The binder covers a face of lipoprotein LpqN, from Intrasporangiaceae, made of several strands, their neighboring loops and a helix. It lies across this surface mainly by its own second helix.

Target sequence: MSTLSYPSDRFPAPPAVSIDVPDTWEAVSAPAVALAAKQIEVNADFTPNVIIRLGTRPENDQPADALMELRGSVDQRPQAEVGEIRAVQIGEQEFHRVDVSWLDPQFGTIRQIHAFASLPREDALQDFVHVTGSCGGAGVDADVPVVEQVIASTRITR

Starting binder: RKLTDKEVYELFMKFMAEEFEKFVKEIKKKKKGQKNPGEITAKELRSFIDSAQNDFNTRYLGNR

Computed backbone of the complex, before any changes:
Amino acid sequence: MSTLSYPSDRFPAPPAVSIDVPDTWEAVSAPAVALAAKQIEVNADFTPNVIIRLGTRPENDQPADALMELRGSVDQRPQAEVGEIRAVQIGEQEFHRVDVSWLDPQFGTIRQIHAFASLPREDALQDFVHVTGSCGGAGVDADVPVVEQVIASTRITR
Amino acid sequence: RKLTDKEVYELFMKFMAEEFEKFVKEIKKKKKGQKNPGEITAKELRSFIDSAQNDFNTRYLGNR
């Protein structure tokens, strides 16, 4: 008789992730995210927010694959723009960043920053970390630097 | 005033179902004239799930 446990060395947890948010932001619950936060009670078209989603991908998936998938989603939107993918350093972790925007029928201009990180595993897989910061509406230009700062505070540990 | 966690999850499931129907139609359109025009690859399905979940969450949180 033996006990199997999760998490354990044999069955490790997903990566731990954290962000720092302004005092004007709050944690929120949402389906299918590891964590999410948004600005508290704004009288604006769009509430700035950051989410982190976690996933698993084959070890050979490349940043270009994530870009392609993102482009496939965003290119269908009105006046879509998908920026170039670029490597950025967030803390001790390399991310690949893609900025996108489109004209949303409900919110006006939406700007999003996507940051992807791949964490190698020994079983021919990678842990995939996807951070998305979203801004929109009339205040979008003022909100982008704040969302950028929240994304830049991302920390990943195992 | 606020939706309950149950109501949010039900909206999420409805959104995913509606987006999946659109996704199936787009796959058939994209693959028109191919041997299996309704075939959905694992990579296409992953892309759909990831993008649709991200879209729901960013829009739900953005919609005050």

All structures here are predictions, and the binding outcomes are computed from their interfaces rather than measured. Each design is made from, and compared with, the baseline, the best binder so far.

## Design 1

K43Y+D55N+F56T alters the second helix, where K43 and D55 form salt bridges with target D65 and R77, and F56 rests on target P31. The predicted binding outlook is strongly negative. No reliable pose emerges. Losing charge pairs and an aromatic contact together may be too much, though no single replacement can be blamed.

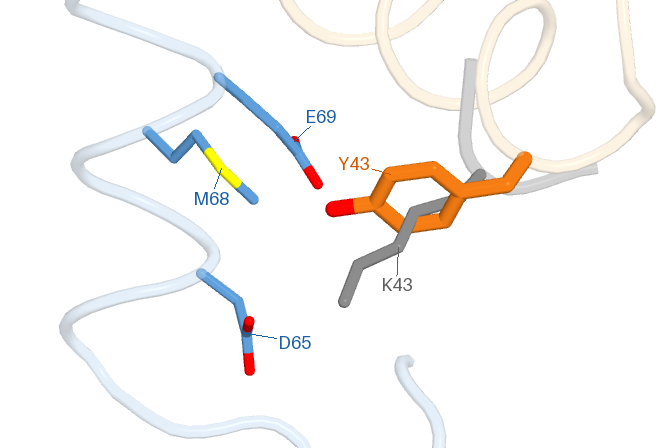
K43Y near target D65, M68 and E69, with the old side chain gray, the new one orange and target residues blue. Throughout, dashed lines are the polar contacts of just the one model drawn; only those that persist from model to model count as bonds in the text.

## Design 2

F12T+F56E+R64I replaces two phenylalanines that meet target P31, one from each helix, and the terminal arginine beside target K38. Predicted affinity falls sharply relative to the baseline. The binder has no dependable placement, plausibly because polar side chains cover the proline ring poorly.

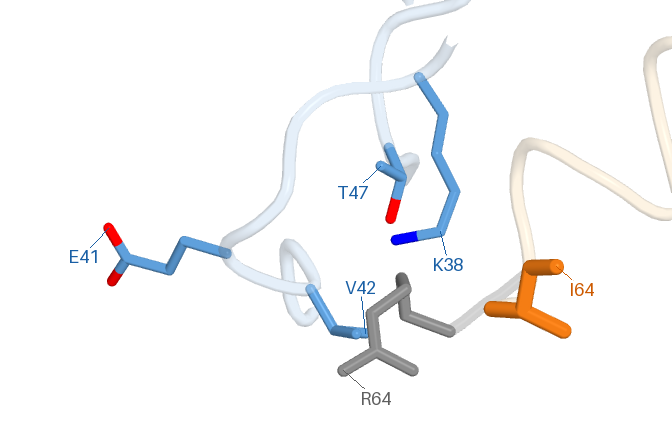
R64I with target K38, E41, V42 and T47.

## Design 3

In K2F+G62N+R64F, K2 has no lasting target contact, G62 makes a backbone hydrogen bond with target T47, and R64 lies against target K38. The set yields a much looser binder in the model. N62 reaches target F46, T47 and F107, but neither new phenylalanine engages. Binder N57 loses target P31 and V33, and R59 its salt bridge to target D104, suggesting that the helix end is displaced.

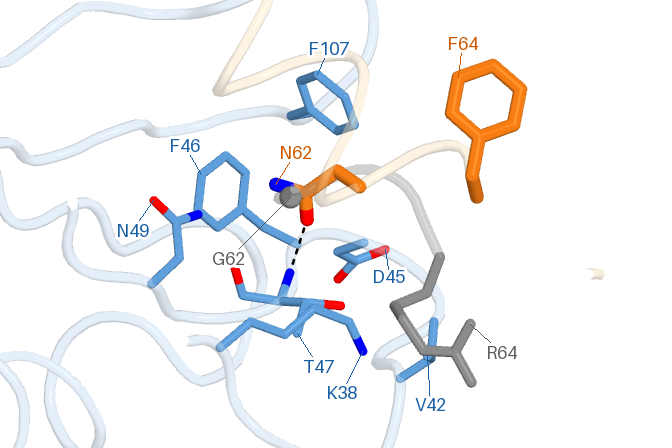
G62N and R64F with target K38, F46, T47 and F107.

## Design 4

L61K changes a leucine near the end of the second helix that sits against target V28 and N49. Computed affinity worsens greatly. No trustworthy pose is found; the likely cause is a charge placed where nonpolar packing is needed.

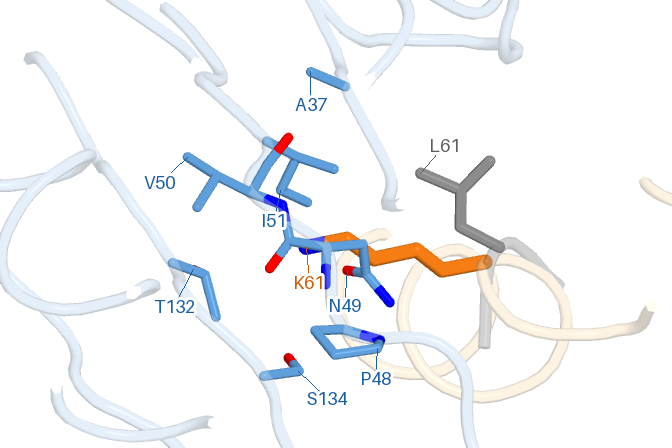
L61K, overlaid on the baseline pose, near target N49, I51 and T132.

## Design 5

N54I removes a hydrogen bond from the middle of the second helix to target T132. It renders the binder more potent in the prediction. I54 leans on target R53, while binder T58 gains target F46 and N57 loses target V33. A nonpolar side chain probably suits this strand surface better than an amide, which must shed water to bind. This design becomes the baseline.

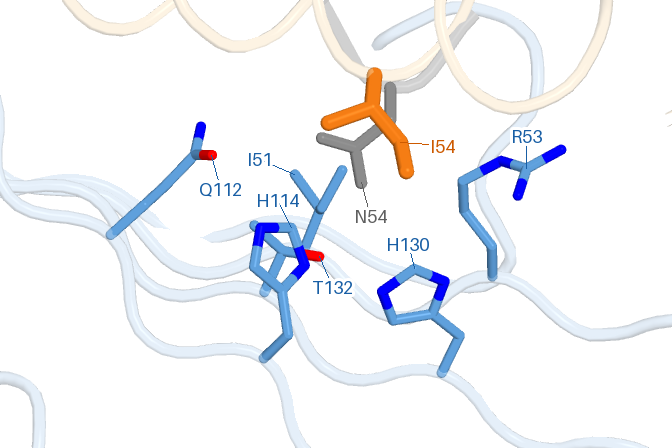
N54I with target I51, R53, H114 and T132.

## Design 6

Q34S shortens a residue in the loop between the binder's helices, without steady target contact. The modelled binding outlook is neutral. Serine also stays clear of the target, which probably explains the indifference. Q34 is kept.

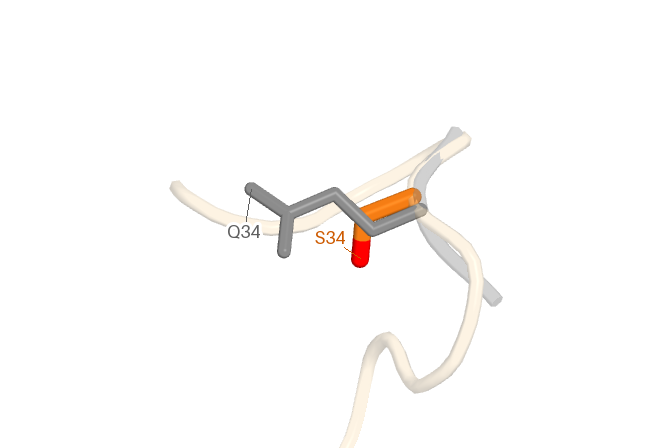
Q34S, with no target residue close enough to draw.

## Design 7

In S47A+S51M+R64Q, S47 meets target E69, S51 only grazes target S73, and R64 brushes target K38 and T47. Predicted affinity increases over the baseline. A47 retains E69 and Q64 remains peripheral, while M51 settles against L70 and S73 on the target helix. Added nonpolar contact and alanine's preference for helices may both help, but their shares are unknown. All three replacements enter the baseline.

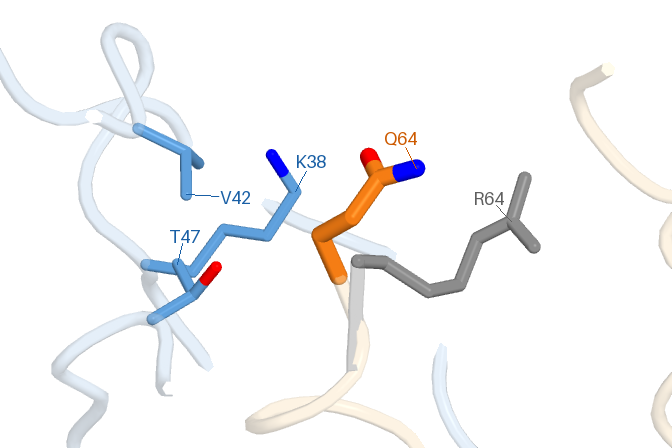
R64Q with target K38, V42 and T47.

## Design 8

K29E+N57V+R59Y combines a noncontacting first-helix position with two interface positions. N57 hydrogen-bonds to the target P31 backbone and touches target I51; R59 has a salt bridge to target D104, a hydrogen bond to Q106 and contact with F107. The modelled result is a binder about equivalent to the baseline. E29 remains free, V57 meets target A30, V33 and I51, and Y59 hydrogen-bonds to target W102 and D104 beside F107. Gains and losses may cancel, and the baseline stands.

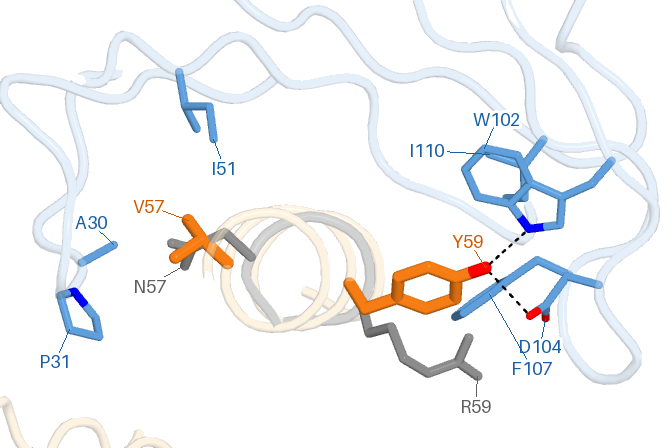
R59Y and N57V with target P31, I51, W102, D104 and F107.

## Design 9

R59Y alone replaces the arginine that engages target D104, Q106 and F107. Predicted affinity is maintained. Tyrosine again hydrogen-bonds to target W102 and D104 and lies against F107, so the salt bridge appears replaceable. The baseline keeps R59.

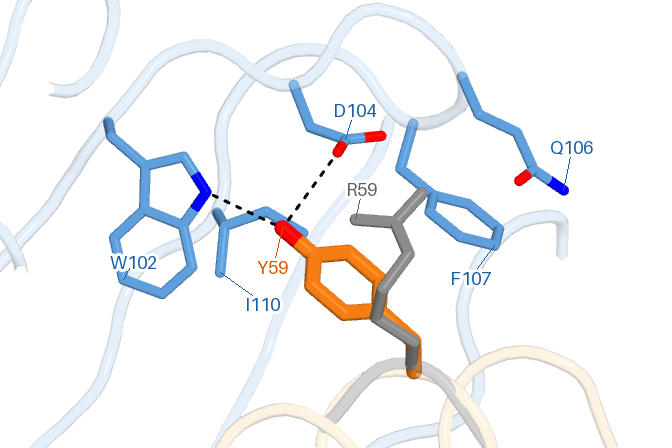
R59Y with target W102, D104, Q106 and F107.

## Design 10

In R46P+I54F+T58Y, R46 forms salt bridges with target D61 and E69, I54 touches target R53, and T58 meets target F46 and hydrogen-bonds to Q112. The set renders the binder far less potent in the model. The new rings spread widely, F54 reaching target I51, H114 and T132 and Y58 reaching W102 and S134. However, P46 loses hold of the target, and binder D50 loses its salt bridge to target R57. Proline may distort the helix, or the rings may crowd the interface.

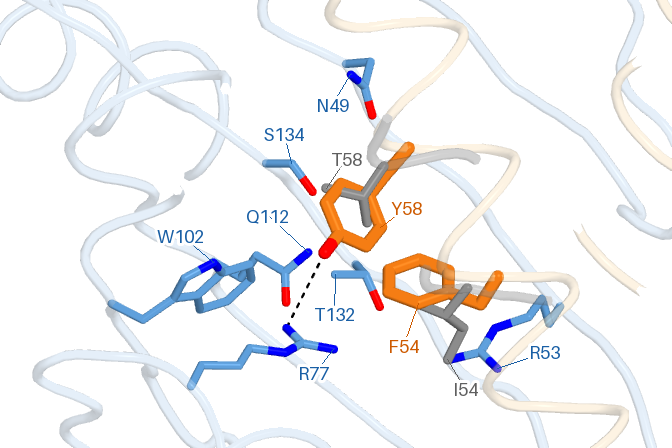
T58Y and I54F with target N49, R53, W102 and T132.

## Design 11

N57V alone removes the amide that bonds to the target P31 backbone and touches target I51. The computed binding outlook is neutral. Valine contacts target V33 and I51, and binder T58 trades target F46 for N49 and I51. Nonpolar packing seems to offset the missing hydrogen bond. N57 stays.

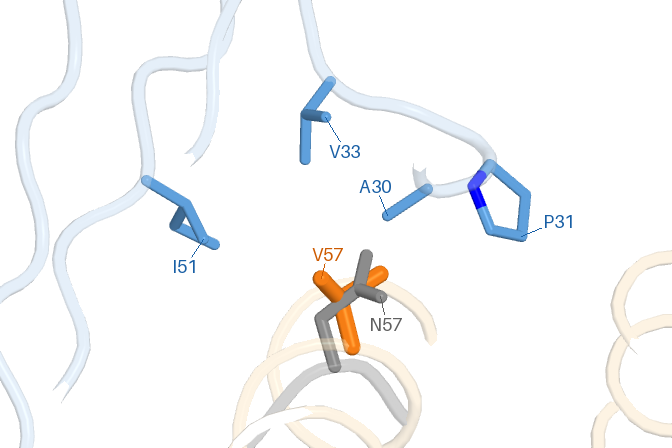
N57V with target A30, P31, V33 and I51.

## Design 12

Y9N+R46W+F56Y changes Y9, which skims target P31, F56, which rests on it, and R46, the partner of target D61 and E69. Expected affinity decreases against the baseline. N9 and Y56 preserve their contacts, but W46 finds no stable partner and binder F12 loses target A32. The missing salt bridges are a plausible cause, though not an isolated one.

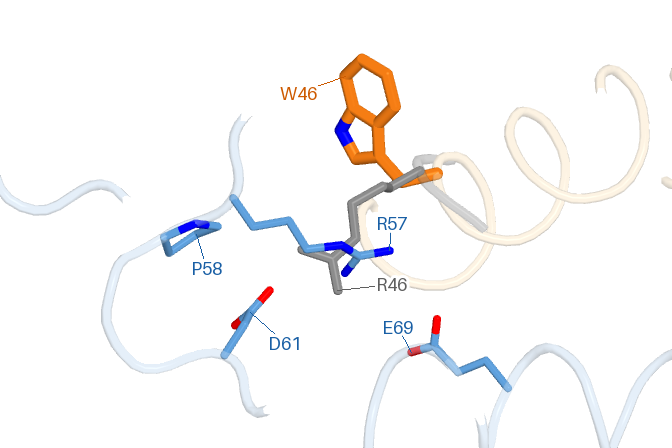
R46W with target R57, P58, D61 and E69.

## Design 13

E39K reverses a charge in the binder's connecting loop, at a position without persistent target contact. It yields a predicted equal of the baseline. Lysine finds no partner either, so charge seems unimportant here. E39 is retained.

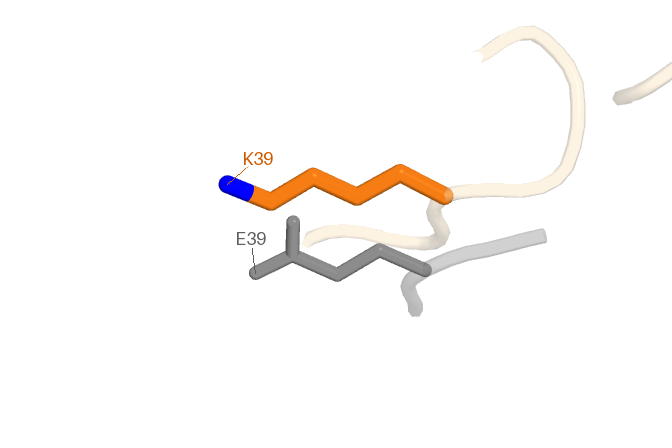
E39K, with no target residue near enough to show.

## Design 14

G62S adds a side chain to the glycine whose backbone bonds to target T47. Modelled affinity worsens. Serine keeps that bond and touches target F46 and F107, but binder N63 loses F107. As with asparagine earlier, added contacts accompany a poorer prediction, suggesting that this spot needs glycine's small size or backbone freedom.

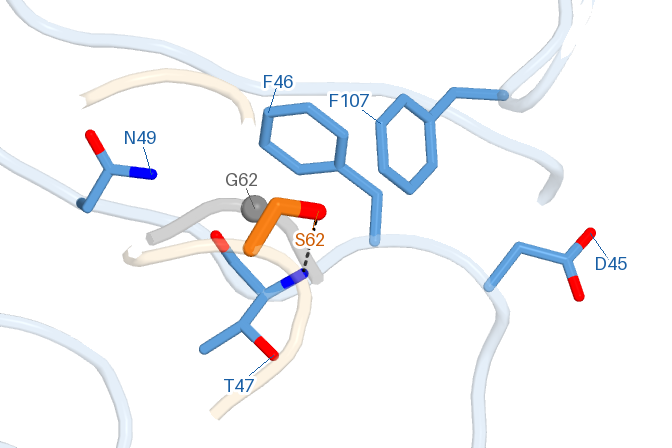
G62S with target F46, T47, N49 and F107.

## Design 15

R46Q+R59P+L61V removes the salt bridges from R46 to target D61 and E69 and from R59 to target D104, and shortens the leucine against target V28 and N49. The binder is predicted to become much less potent. It has no credible pose. Lost charge pairs, a proline within the helix and reduced packing could each contribute.

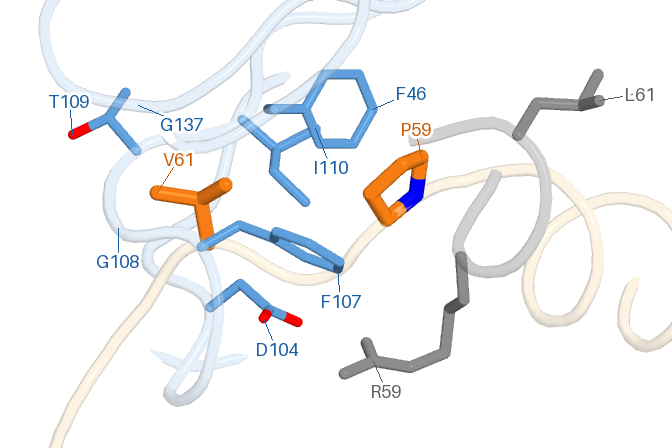
L61V and R59P, overlaid on the baseline pose, near target F46, D104 and F107.

## Design 16

F12M replaces the first-helix ring covering target P31 and A32. The predicted binding outlook is neutral. Methionine covers the same residues, so nonpolar bulk appears sufficient without an aromatic ring. F12 remains.

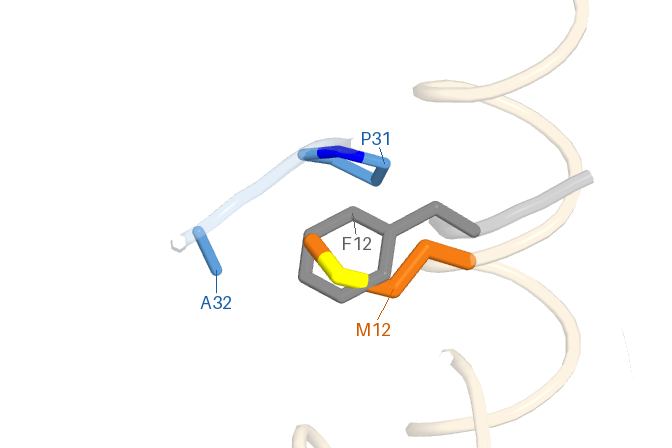
F12M with target P31 and A32.

## What the target wants

The best design is that of Design 7, carrying S47A+S51M+N54I+R64Q, and its predicted binding is far better than the starting binder's.

Final binder: RKLTDKEVYELFMKFMAEEFEKFVKEIKKKKKGQKNPGEITAKELRAFIDMAQIDFNTRYLGNQ

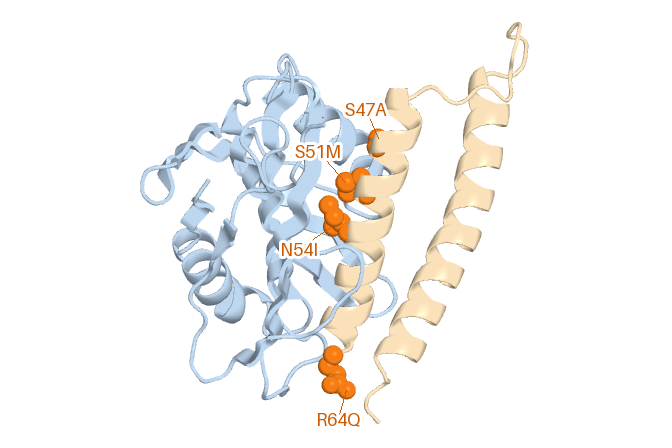
The final complex, with the target pale blue, the binder pale orange and side chains that differ from the start as orange spheres.

The predictions favor a second helix with nonpolar side chains along its contact face: I54 against target R53, L61 against target V28 and N49, and, on evidence from a combined replacement, A47 and M51 against the target helix. Binder V8, F12 and F56 cover target P31, with methionine an acceptable substitute at 12.

Complementary charges accompany this packing, with binder K43 facing target D65, R46 facing D61 and E69, D50 facing R53 and R57, and D55 facing R77. None is tested alone, but every design replacing R46 fares worse. Position 57 accepts asparagine or valine, position 59 accepts arginine or tyrosine, and the loop replacements at 34 and 39 make little difference.

The predictions most directly disfavor lysine at 61 and a side chain in place of G62. Less certainly, they argue against prolines in the second helix and against making 12 and 56 small or charged.